Side-chain swaps in a minibinder against a GIY-YIG domain-containing protein

The target is a GIY-YIG domain-containing protein from the Patescibacteria group.

Target sequence: MAYFVYMLLCEDGSYYTGITNDLVKRFRAHTQGLGASYTRSHRPVKIVYQESLPDKSSALKREHVVKQLTHAEKQLLCKAYVPQS

Starting binder sequence: QPAVTREDASRAFHEMYRLFRRLRGNRAAVARIVEKYIEPMAEVRESNDYQGAVRVLDQMIAEMRELLAQ

A model of the two together, with the target as the first chain:
């Protein structure tokens, strides 16, 4: 089952990183205040990065990598990111 | 010459990201890359300039490869 690692830009300029098997459903949950405690107090604006992984284990490992990035590193990542079709 | 496509820019991004993950333990090197490239990257993204994005990404890739070779 494919999983996604994703990053949200929040209104205050901060970033939220997560994993899911359904990006559309997960993003909707975040915007409705049902996603995570962080995004309830830091309003999400949009998905700024996503990456498909073949399974949950791979996605968790990648989430850990992304969460360790500094704010400036996350900015570079999302500015450079080009979604595949 | 064929036009640079979204797929070309995406491929360059993935190569850059692969090198970035290898480099991230070197905090000084990563900071230098981020400091140098964040504004050029923002400019090409804002204009949807895939040719420009590939040029900036290729420069970034070359620099990261040099840093990894040290």
């Amino acid at each position: 089952m494919a999983y996604f690692v994703y990053m949200l830009l929040c209104e205050d300029g901060s970033y939220y990183t997560g994993i899911t098997n359904d990006l559309v459903k997960r993003f909707r949950a975040h915007t409705q205040g049902l996603g995570a405690s962080y995004t309830r107090s830091h309003r999400p604006v949009k998905i700024v990065y996503q990456e498909s992984l073949p399974d949950k284990s791979s996605a968790l490992k990648r989430e850990h990598v992304v969460k360790q990035l500094t704010h400036a590193e996350k900015q570079l990542l999302c500015k450079a990111y080009v979604p595949q079709s | 010459q064929p036009a640079v496509t979204r797929e070309d820019a995406s491929r360059a991004f993935h190569e850059m990201y692969r090198l970035f993950r290898r480099l991230r333990g070197n905090r000084a090197a990563v900071a230098r890359i981020v400091e140098k490239y964040i504004e050029p990257m923002a400019e090409v993204r804002e204009s949807n300039d895939y040719q420009g994005a590939v040029r900036v990404l290729d420069q970034m890739i070359a620099e990261m490869r040099e840093l990894l070779a040290q």

All structures and binding effects here are computed, and only experiments could confirm them.

The first mutant combines R24Q and M41E, and it outperforms the starting binder in silico. Binder position 24, in a loop, leaves target V65 and now only grazes L69 and E73. On helix 2, M41 lay against target L76, K79 and A80, whereas the glutamate finds no lasting partner. Nearby, binder Y37 gains a backbone hydrogen bond to target K79, and binder E39 settles against that lysine. With losses alongside gains, the contacts offer no clear explanation. This becomes the working design.

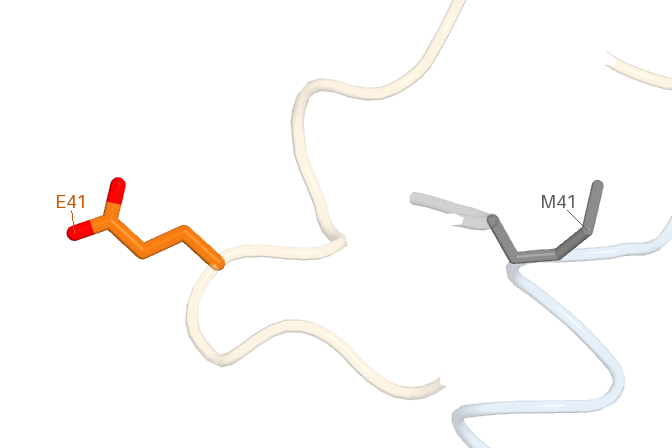
M41E, with the old binder laid onto the new pose and no target residue near enough to draw; close-ups show old side chains in gray, new ones in orange and target residues in blue. The close-ups each come from a single predicted structure, whose polar contacts are dashed; the discussion ignores those that don't recur across predictions.

A53K, on helix 3, is computed to be strongly unfavorable. The alanine had no stable contact, and the lysine only brushes target Y81 and V82. Elsewhere, binder E39 loses its salt bridge to target K79 and binder V34 comes off target E73, so the harm may be indirect. The swap is dropped.

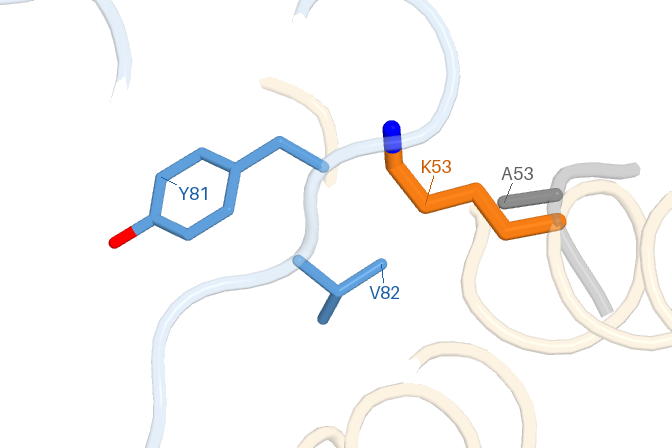
A53K with target Y81 and V82.

With I38L, the binder is more likely to bind, by the model. On helix 2, the isoleucine touched target A72 and Q75; leucine keeps both and adds L76. Moving the branch one carbon farther from the backbone plausibly improves the hydrophobic fit, enough to offset the loss of binder E39's salt bridge to target K79. L38 joins the working design.

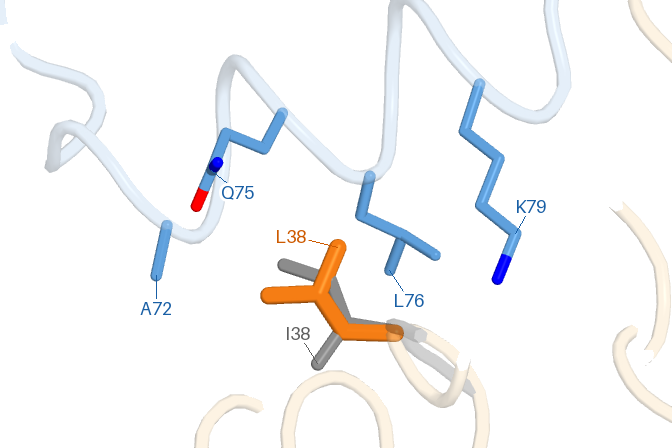
I38L with target A72, Q75, L76 and K79.

Pairing Y17R with E41M is predicted to be highly deleterious. On helix 1, Y17 rested on target Y49 and L77; the arginine stays on Y49 and hydrogen-bonds to the L77 backbone. The restored M41 reaches target L76. However, the binder shifts, and its A9 and S10 lose their packing and hydrogen bond, respectively, to target V82, which may be the cost. The working design stands.

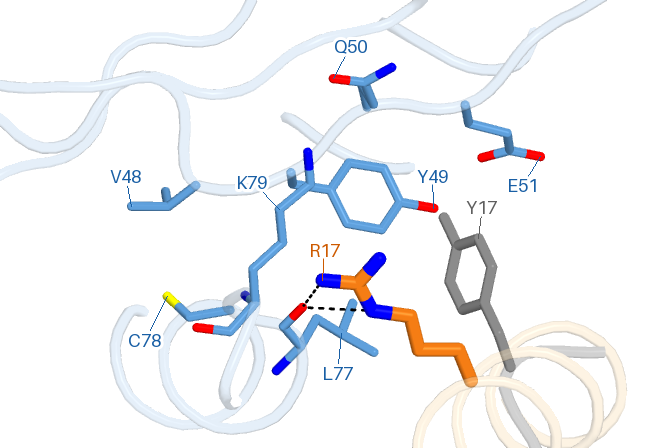
Y17R with target Y49, E51 and L77 among the surrounding residues.

The combination of M16F, Y17R and E41M is computed to be favorable. Where M16 on helix 1 merely skimmed target A80, phenylalanine sits against both L76 and A80. R17 trades the tyrosine's packing for a hydrogen bond to target Y49 and a salt bridge to E51, and M41 again covers target L76, K79 and A80. Only M16F separates this mutant from the previous one, so the ring makes the difference in this setting, probably by filling a hydrophobic gap and seating its neighbors. All three swaps are kept.

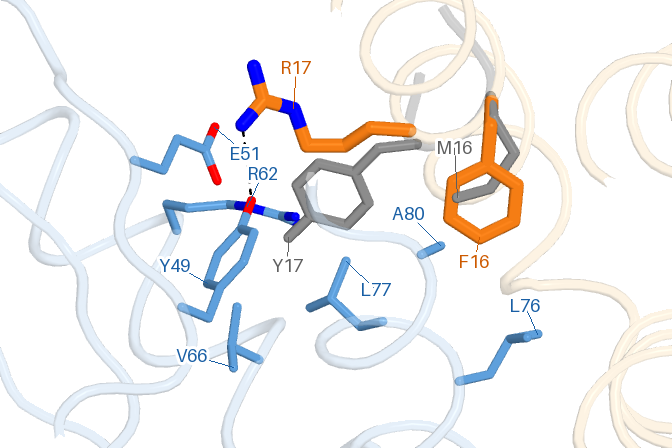
Y17R and M16F with target Y49, E51, R62, L76, L77 and A80.

A mutant carrying F16M and Q51E underperforms badly in silico. Methionine gives up the ring's hold on target L76 and A80 and makes only glancing contact with L76 and L77. Binder position 51, on helix 3, has no consistent contact as either residue. The lost ring is the likelier cause, although the added charge could contribute. Neither swap is retained.

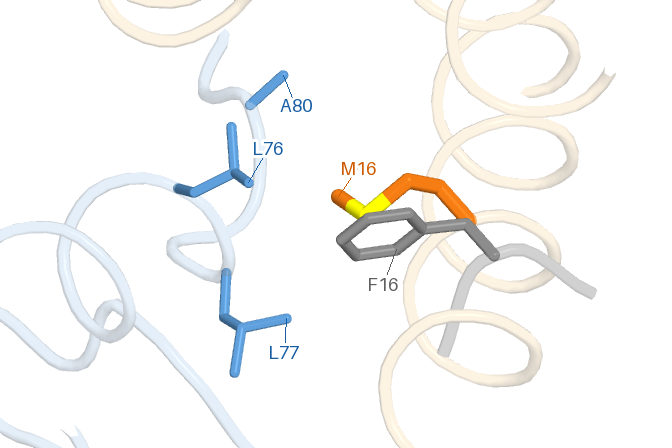
F16M with target L76, L77 and A80.

F20A, R21E and Y37W together leave the binder far less likely to bind, by the model, and no reliable pose emerges. On helix 1, F20 had covered target E73 and L76, while R21 paired with target E51 and lay against R62. Y37, on helix 2, hardly reached target L76. Removing a ring, reversing a charge and adding bulk could each hurt, and the effects cannot be separated. All are discarded.

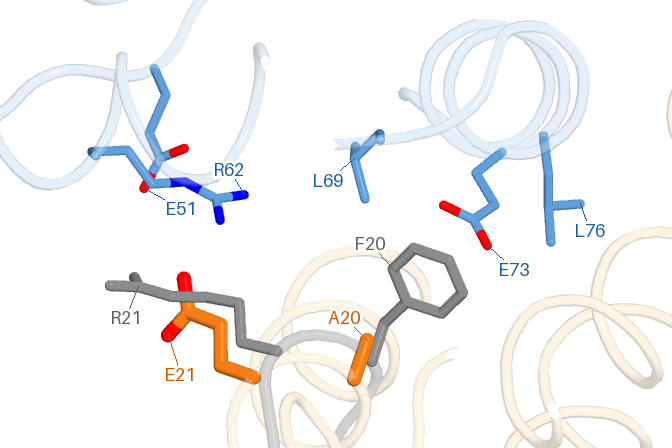
R21E and F20A, laid onto the earlier pose, with target E51, R62, L69, E73 and L76.

F13W, on helix 1, is predicted to be strongly deleterious. Tryptophan touches the same target residues as phenylalanine: Y49, L77, A80, Y81 and V82. Around it, though, binder A9 and S10 come away from target V82, and binder R17 loses its hydrogen bond to target Y49. The larger ring seems to prop the helix out of place. F13 stays.

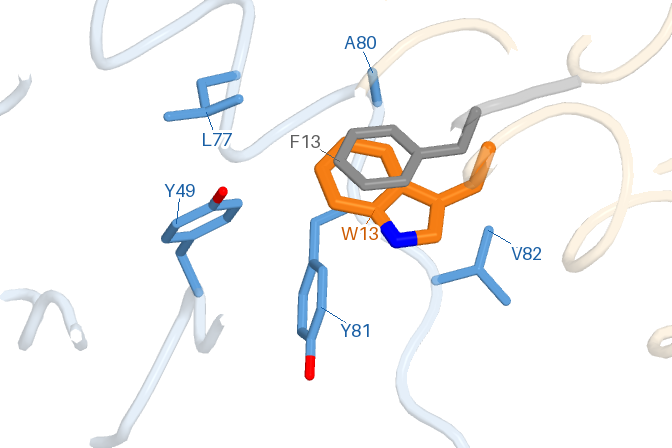
F13W with target Y49, L77, A80, Y81 and V82.

The single swap F16K is computed to be very unfavorable. The model can no longer place the binder with confidence. The ring had lain on target L76 and A80, a nonpolar surface with nothing to compensate a buried charge, which probably explains the result. The working design keeps F16.

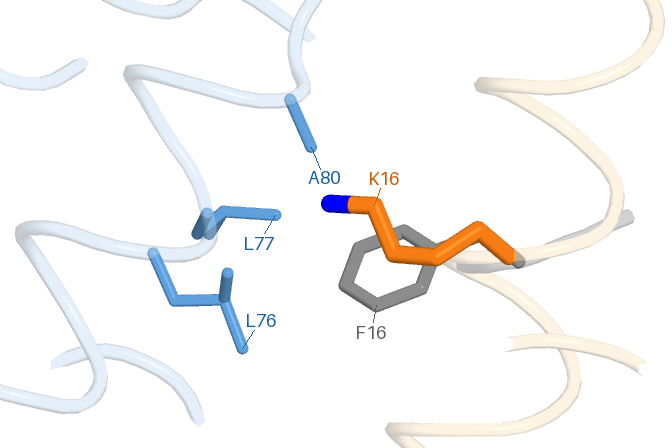
F16K, laid onto the earlier pose, with target L76, L77 and A80.

Next come A9V and A53K, which together underperform in silico. A9 on helix 1 fitted against target V82, but the bulkier valine scarcely meets it, and position 53 holds no contact before or after. Binder S10 also leaves target V82, and binder F13 leaves target Y49. Crowding at position 9 is possible, but A53K did harm alone earlier, so the blame is uncertain. Both are set aside.

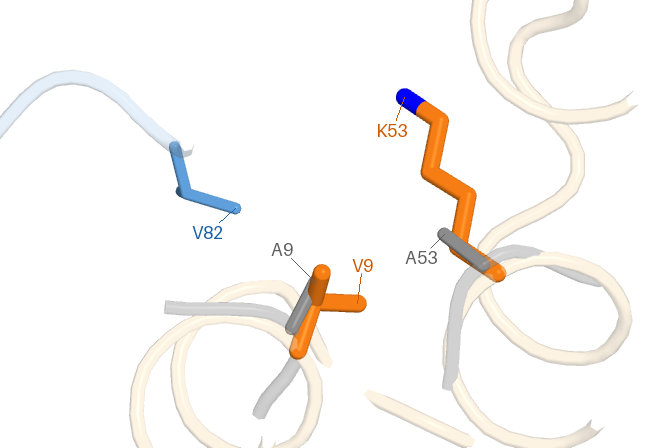
A53K and A9V with target V82.

By the model, a mutant with R17H and R45V is much less likely to bind. Histidine keeps the hydrogen bond to target Y49 and touches L77, but forfeits the salt bridge to E51. On helix 2, valine still meets target K79 but cannot replace R45's hydrogen bonds to the backbone of K79 and Y81. Either polar loss could matter, and the working design is unchanged.

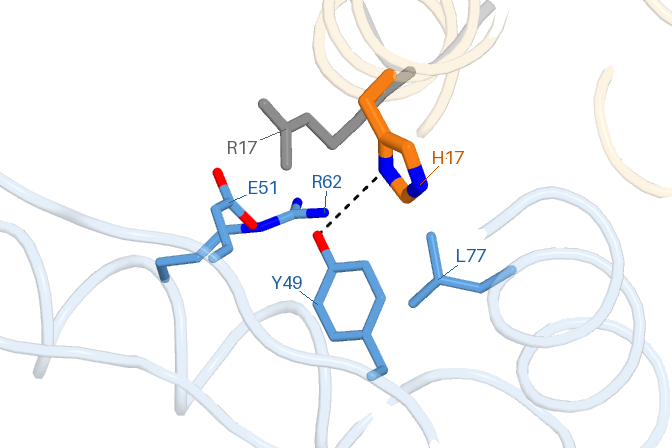
R17H with target Y49, E51, R62 and L77.

The trio F13M, R27H and V30R is predicted to be markedly deleterious. Methionine retains target Y81 and V82 but lets go of Y49, L77 and A80. On helix 2, H27 loses the salt bridge R27 made to target E73. R30 does not take it over, only grazing target L69 and E73 where valine had rested on E73. An underfilled site at 13 and the missing ion pair are both plausible causes. None is carried forward.

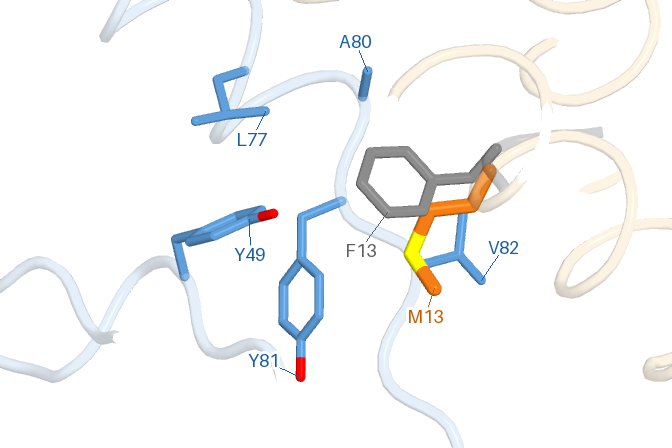
F13M with target Y49, L77, A80, Y81 and V82.

R6E, S10V and F13V, all on helix 1, fall far short of the working design in silico. No trustworthy pose remains. R6 had touched target S85, S10 had touched V82, and F13 had spanned the site between target Y49 and V82. Valine is presumably too small to replace that ring, though the other swaps may share the blame. The mutant is dropped.

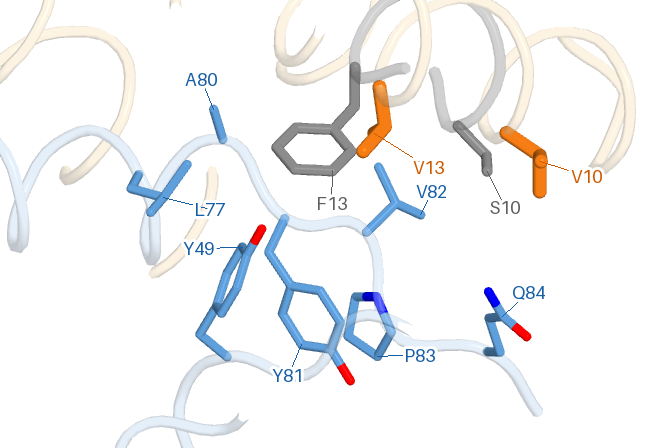
F13V and S10V with target Y49, L77, A80, Y81, V82, P83 and Q84.

V30R with R45N is predicted to be beneficial. This time R30 turns valine's simple contact with target E73 into a salt bridge, while binder R27 gives up its own. N45 loses the hydrogen bond to the target Y81 backbone but still packs against K79 and bonds to its backbone. A better placed ion pair might help, as might less positive charge beside that lysine, but neither swap is tested alone. Both enter the working design.

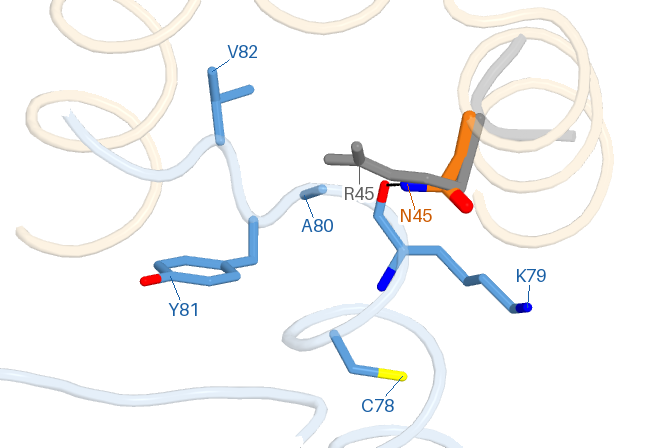
R45N with target C78, K79, A80, Y81 and V82.

Combining A9L and R30N is computed to be unfavorable. Leucine touches target V82, as alanine did. Asparagine still meets target E73, but a neutral hydrogen bond replaces the salt bridge. Binder R6 and E7 also lose touch with target S85, and binder S10 with V82, suggesting that extra bulk at 9 lifts this end of the helix. Either swap could be responsible, and neither is kept.

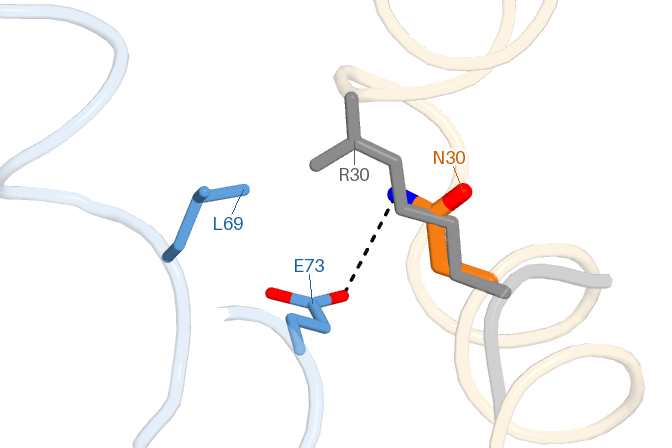
R30N with target L69 and E73.

With E7Y and N45W, the binder is far less likely to bind, by the model. Tyrosine, on helix 1, abandons the hydrogen bond E7 made to target S85 and finds no substitute. Tryptophan leans on target K79 without asparagine's bond to its backbone. These edge positions appear to value polar contacts over aromatic bulk. The working design stays as it is.

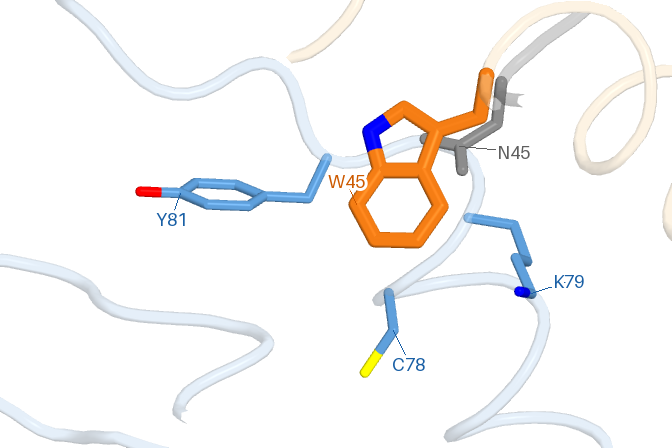
N45W with target C78, K79 and Y81.

R6M, E7H and F16I jointly underperform by a wide margin in silico. The model finds no convincing pose. R6 had hydrogen-bonded to the target P83 backbone and E7 to target S85, while F16 covered target L76 and A80. Losing the ring fits the earlier results at 16, but the lost polar contacts could matter too. These swaps are not adopted.

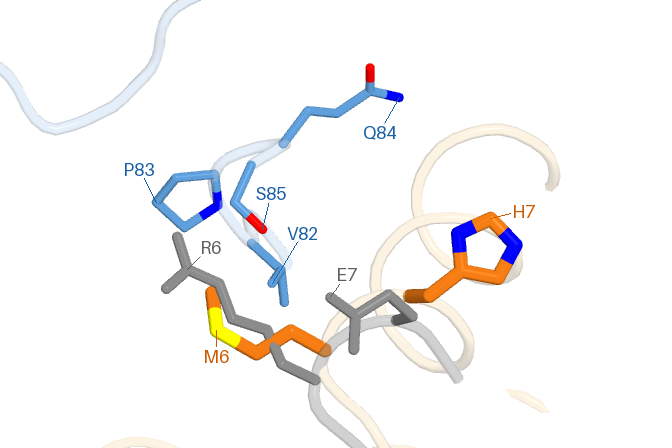
R6M and E7H with target V82, P83, Q84 and S85.

The best design overall is therefore the working design reached with V30R and R45N. It differs from the start by M16F, Y17R, R24Q, V30R, I38L and R45N, with methionine restored at 41. It is predicted to bind far better than the starting binder, through a confidently modelled interface.

Final binder sequence: QPAVTREDASRAFHEFRRLFRRLQGNRAARARIVEKYLEPMAEVNESNDYQGAVRVLDQMIAEMRELLAQ

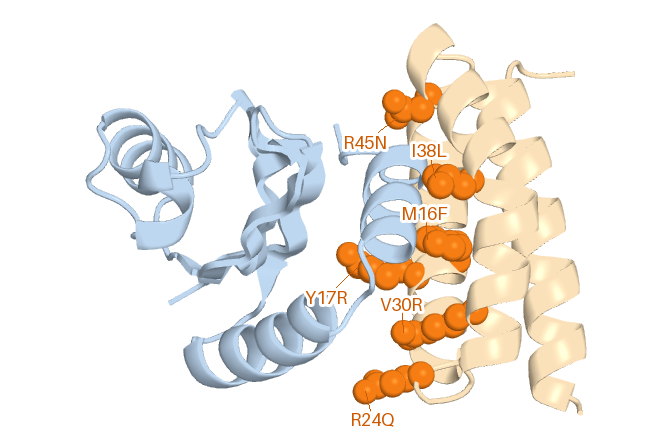
The final complex, with the target in pale blue, the binder in pale orange and side chains that differ from the start as orange spheres.

Against this target, the predictions favor a closely fitted hydrophobic center. Phenylalanine suits binder position 13, across target Y49, L77, A80, Y81 and V82, and position 16, over target L76 and A80. Binder L38 and M41 complete the cover of target L76, although an early mutant improved without that methionine.

Around this center, the predictions favor arginines at binder positions 17 and 30, facing target E51 and E73, provided the rest of the binder positions them to form salt bridges. They also favor a hydrogen-bond donor such as asparagine at 45 for the target K79 backbone, a small residue at 9 beside target V82, and polar residues at 6 and 7 for the target's tail. These preferences come from combined swaps and are less certain. The clearest things to avoid, by the model, are tryptophan at 13, lysine at 16 or 53, and giving up either central phenylalanine.